Q: The target is a PilT domain-containing protein from Desulfonatronospira: MKDKTFLDTNIFVYAIDSSGREKAKSQKARKVINEYVANMNGVISTQVMQEFFVVATCKITKKLSVDQALEYMRCISVLEIVYPDENMVFAAARKVKKYQMSFWDAMIIQSAQVSGCYFLLSEDLQHGSEVGGVKIINPFA

The starting nanobody is: EVQLVESGGGLVQAGESLRLSCAASGSTSNIYHWGWYRQPPGKQREGVAAIFNDGLLLYAESVKGRFAISKANAKNTVYLQMNSLRPEDTAVYYCKVNANDVIYWGQGTQVTVSS

How does it sit?

A: With each chain numbered sequentially, binder Y32, H33, F52, K96, N98 and D101 gather around the target's mostly helical stretch from R74 to L79. Binder A50, L58 and Y59 meet the target's V37 to M40, and framework residues add further contacts. Structures and binding outcomes here are all computed, not measured.

Q: What does Y32E do to the nanobody?

A: Binder Y32 rests against target R74. With glutamate there, predicted affinity falls sharply. E32 still touches R74 but forms no salt bridge, so an opposite charge seems a poor substitute for the ring.

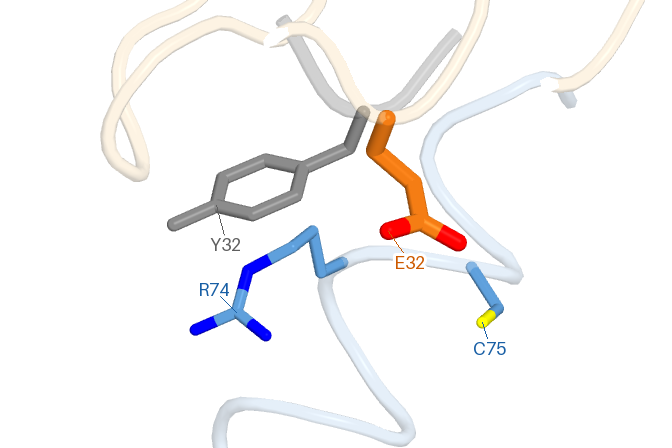
Y32E beside target R74 and C75, with the old side chain gray, the new one orange and target residues blue. Dashes in these pictures mark polar contacts in a single prediction; the text goes by what most predictions agree on, which may be fewer bonds.

Q: And F52Y?

A: Binder F52 lies against target C75 and V78. This candidate is predicted to bind better and becomes the working design. Tyrosine keeps both contacts and adds a hydrogen bond to the C75 backbone, the likely source of the gain.

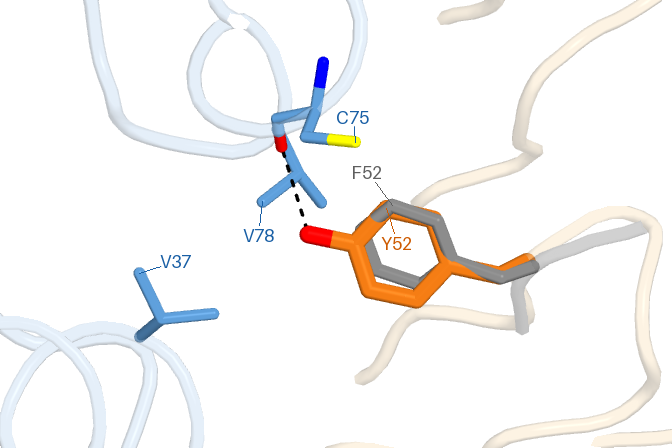
F52Y with target V37, C75 and V78.

Q: What about N98K?

A: Binder N98 hydrogen-bonds to target S77. Lysine is predicted to destabilize the complex severely. No reliable binding arrangement emerges, though a positive charge near target R74 may be unwelcome.

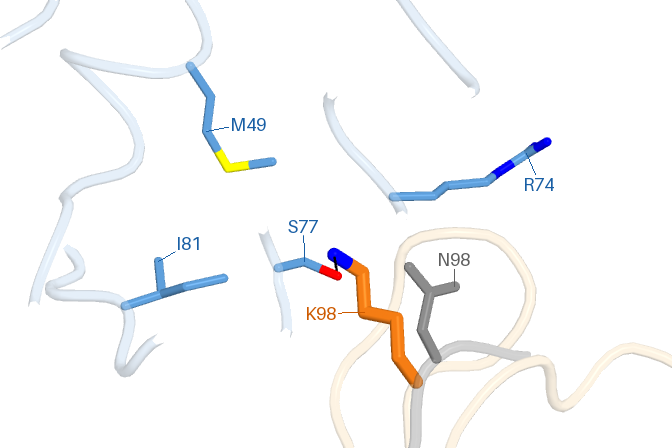
N98K with target M49, R74, S77 and I81.

Q: How do Y32K and Y59W fare together?

A: Binder Y32 touches target R74, while Y59 shares a backbone-to-backbone hydrogen bond with target A38. The pair is expected to hurt badly. The nanobody's placement becomes uncertain; lysine might repel R74, but the two effects cannot be separated.

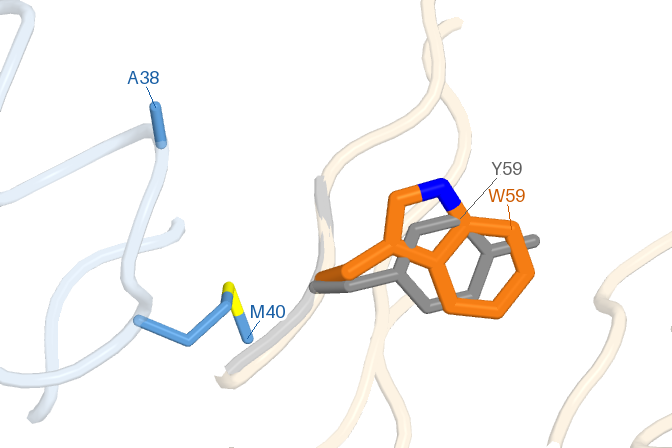
Y59W with target A38 and M40.

Q: And L58Y with Y59K?

A: Binder L58 nestles among target V37, A38, M40 and V78, beside Y59's backbone bond to A38. Predicted affinity is much lower. K59 keeps that bond, but Y58 loses V78. Leucine may fit between the two target segments better than a rigid ring, although the lysine could also be responsible.

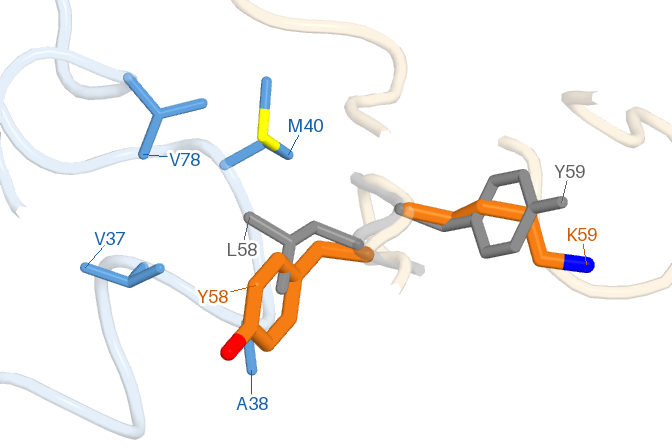
L58Y and Y59K with target V37, A38, M40 and V78.

Q: What happens with Y32W?

A: This replaces the binder tyrosine lying on target R74, and the candidate is predicted to bind far worse. Tryptophan still touches R74, so the contacts do not explain the loss. An aromatic ring alone is apparently not enough.

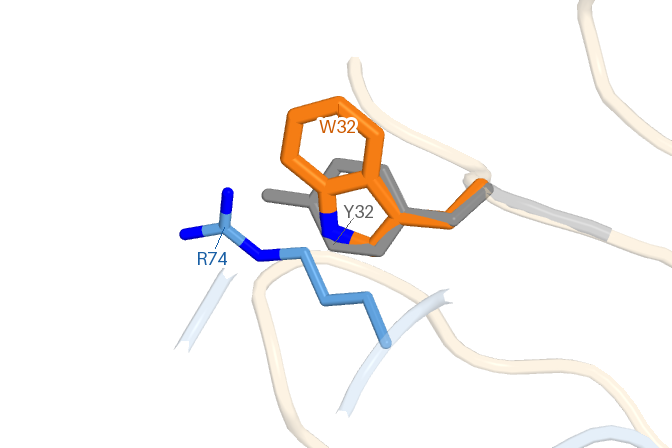
Y32W with target R74.

Q: How about Y32I with A50E?

A: Binder Y32 contacts target R74, and A50 contacts target M40. Predicted affinity falls steeply, and the nanobody cannot be placed with confidence. Crowding a charged glutamate against methionine could be costly, as could losing the tyrosine.

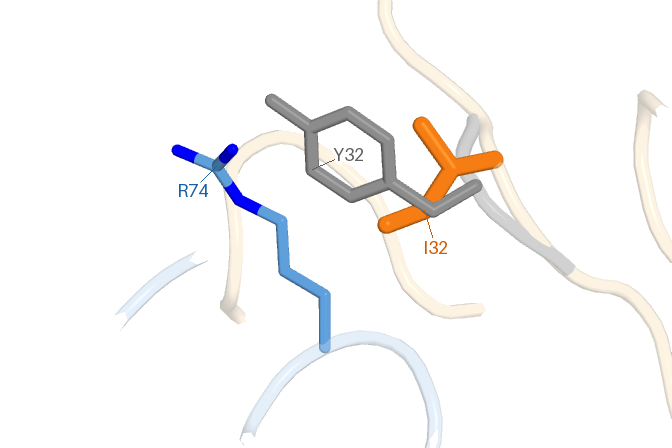
Y32I, laid onto the earlier design's pose, with target R74.

Q: And Y59W with I103V?

A: Binder Y59 has its backbone bond to target A38, while I103 only grazes target S77 and Y83. Together the changes are predicted to destabilize the complex greatly. W59 keeps the bond, V103 has no lasting contact, and binder K96 loses its hydrogen bond to the target's L79 backbone. That loss may contribute, but cannot be assigned to either change.

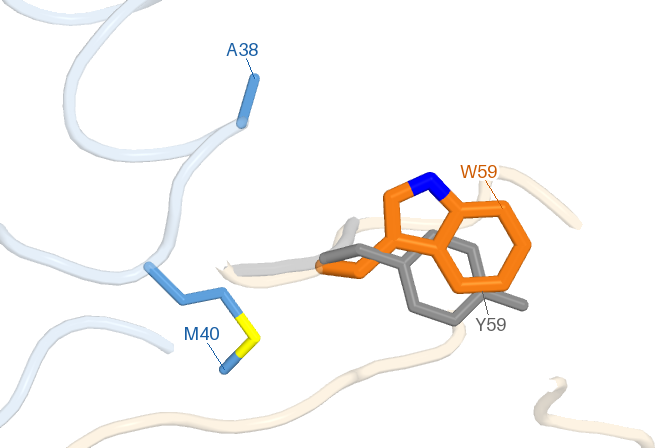
Y59W near target A38 and M40.

Q: What does Y52N do?

A: Binder Y52 touches target C75 and V78 and bonds to the C75 backbone. Asparagine is expected to hurt a great deal. It makes no persistent contact, suggesting that a polar group needs the ring's reach and packing to be useful here.

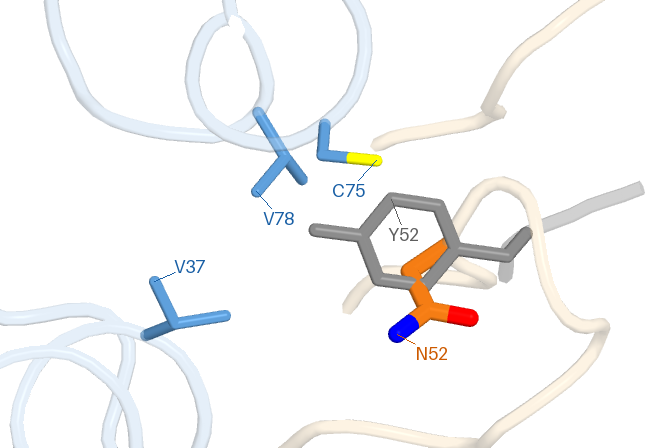
Y52N with target V37, C75 and V78.

Q: What about A50E with Y59L?

A: Binder A50 sits against target M40, and Y59 bonds to target A38 through the backbone. This candidate is predicted to bind much worse, with no dependable arrangement to inspect. Both candidates carrying A50E behave this way, which casts suspicion on the glutamate without isolating it.

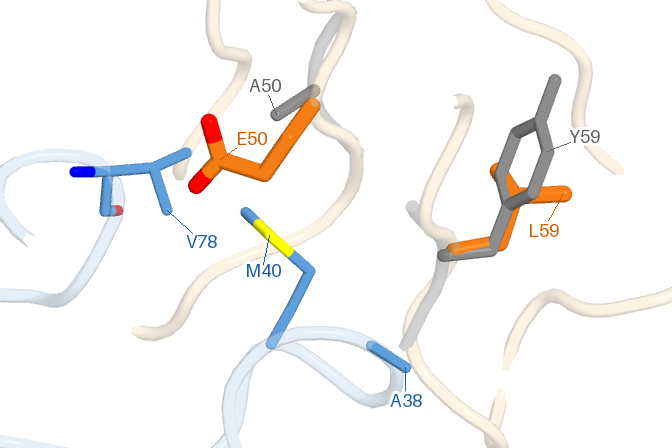
A50E and Y59L, laid onto the earlier design's pose, with target A38, M40 and V78.

Q: And H33Y with Y59F?

A: In the working design, binder H33 hydrogen-bonds to target S77 and the V78 backbone and touches V78; Y59 bonds to target A38. Predicted affinity rises, and both changes carry forward. Y33 keeps histidine's contacts, adds a bond to the S77 backbone and presses against S77, while F59 preserves the A38 bond. The added contacts make Y33 the likelier contributor, though this pair alone cannot establish that.

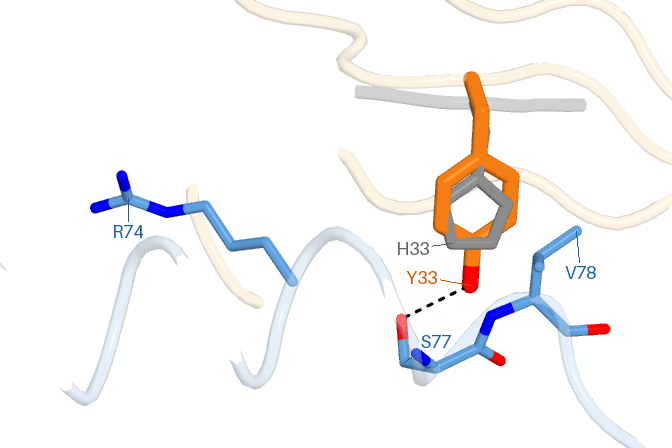
H33Y with target R74, S77 and V78.

Q: How does L58N fare?

A: Binder L58 contacts target V37, A38, M40 and V78. With asparagine, predicted affinity is far lower. No trustworthy placement emerges, plausibly because a polar amide, though close to leucine in size, suits this hydrophobic patch poorly.

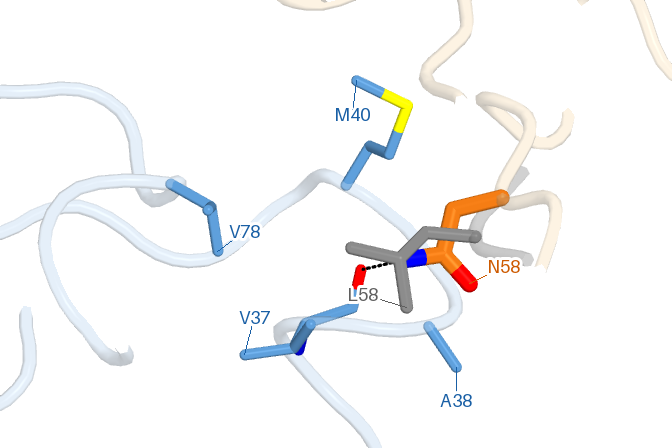
L58N with target V37, A38, M40 and V78.

Q: What about Y32G with I103V?

A: Binder Y32 leans on target R74, and I103 brushes target S77. The candidate is predicted to bind worse. Neither new residue holds a contact, and two hydrogen bonds disappear: binder Y33 to the target's V78 backbone, and binder N98 to S77. Flexible glycine may loosen the surrounding loop, but valine's share is unknown.

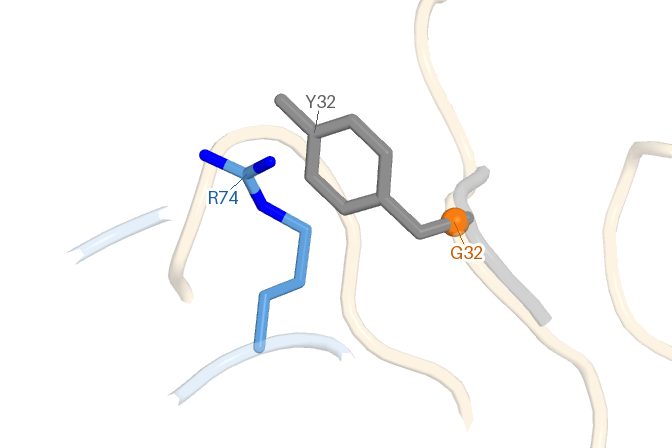
Y32G with target R74.

Q: And F59Y with N98L?

A: Binder F59 makes the backbone bond to target A38, and N98 bonds to target S77. The pair is predicted to stabilize the complex and joins the working design. The restored Y59 keeps its bond, while L98 trades the S77 bond for contact with target R74. Binder Y32 also gains contact with target E71 and C75, including a hydrogen bond to E71. Leucine may suit the hydrocarbon stem of arginine and help seat Y32, although neither change is tested alone.

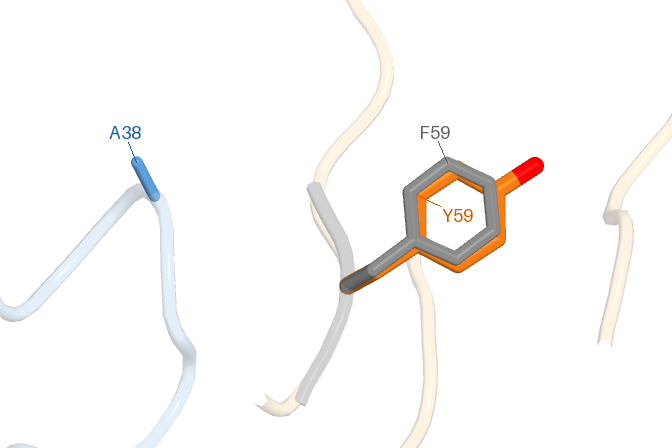
F59Y with target A38.

Q: What does D54S do?

A: Binder D54 has no sustained contact with the target. Predicted affinity is essentially unchanged, so the working design keeps aspartate. Serine makes no regular contact either, which probably explains the indifference.

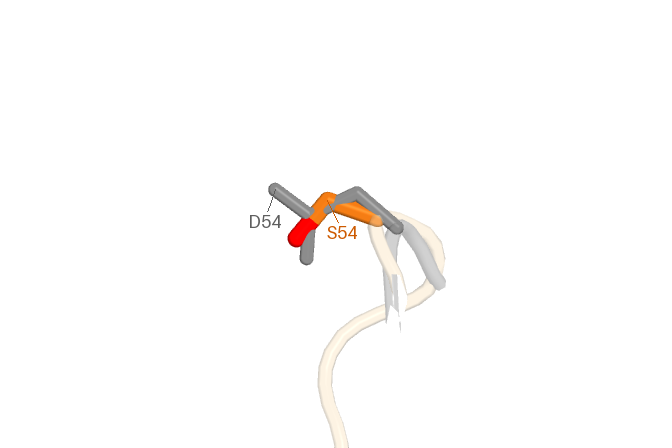
D54S, with no target residue close enough to be drawn.

Q: And Y33F with W34Y?

A: Binder Y33 touches and hydrogen-bonds to target S77 and V78, while W34 has no stable target contact. The candidate is predicted to bind about as well and is not adopted. F33 keeps the packing without the bonds, Y34 remains unengaged, and binder K96 regains a bond to the target's L79 backbone. The ring at 33 may matter more than its hydroxyl, or the regained bond may compensate.

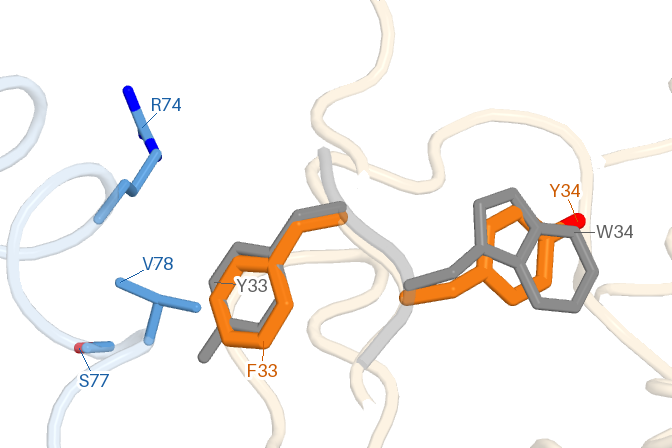
Y33F and W34Y with target R74, S77 and V78.

Q: Which design comes out best overall?

A: The one carrying H33Y, F52Y and N98L, which has a confidently modelled interface and is predicted to bind far better than the start: EVQLVESGGGLVQAGESLRLSCAASGSTSNIYYWGWYRQPPGKQREGVAAIYNDGLLLYAESVKGRFAISKANAKNTVYLQMNSLRPEDTAVYYCKVLANDVIYWGQGTQVTVSS

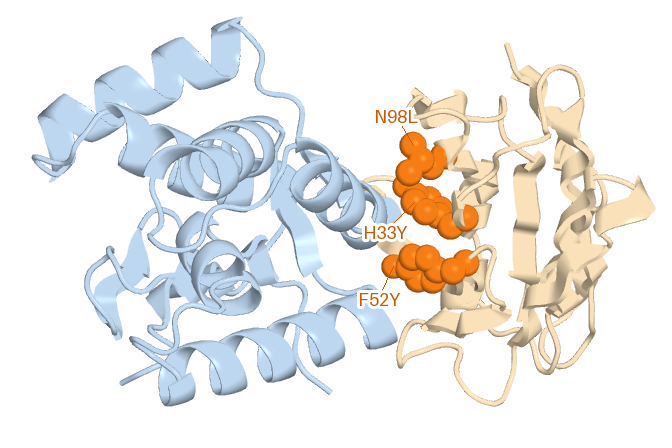
The final complex, with the target pale blue, the binder pale orange and the side chains of H33Y, F52Y and N98L as orange spheres.

Q: What does this target want from a binder?

A: The predictions favor aromatic rings along the target helix from E71 to V78. That means tyrosine at binder position 32, tyrosine at 52 to reach the target's C75 backbone, and tyrosine or possibly phenylalanine at 33. They favor leucine at 58 for the hydrophobic patch and, less certainly, leucine at 98 against target R74 and small alanine at 50 against target M40.

Around this core, the best design has binder Y59's backbone bond to target A38, and salt bridges from binder D101 to target R74 and binder R45 to target E80. The predictions argue against replacing Y32, putting asparagine at 52 or 58, or putting lysine at 98. Glutamate at 50, tyrosine at 58 and tryptophan at 59 also look risky, though that evidence comes only from paired changes.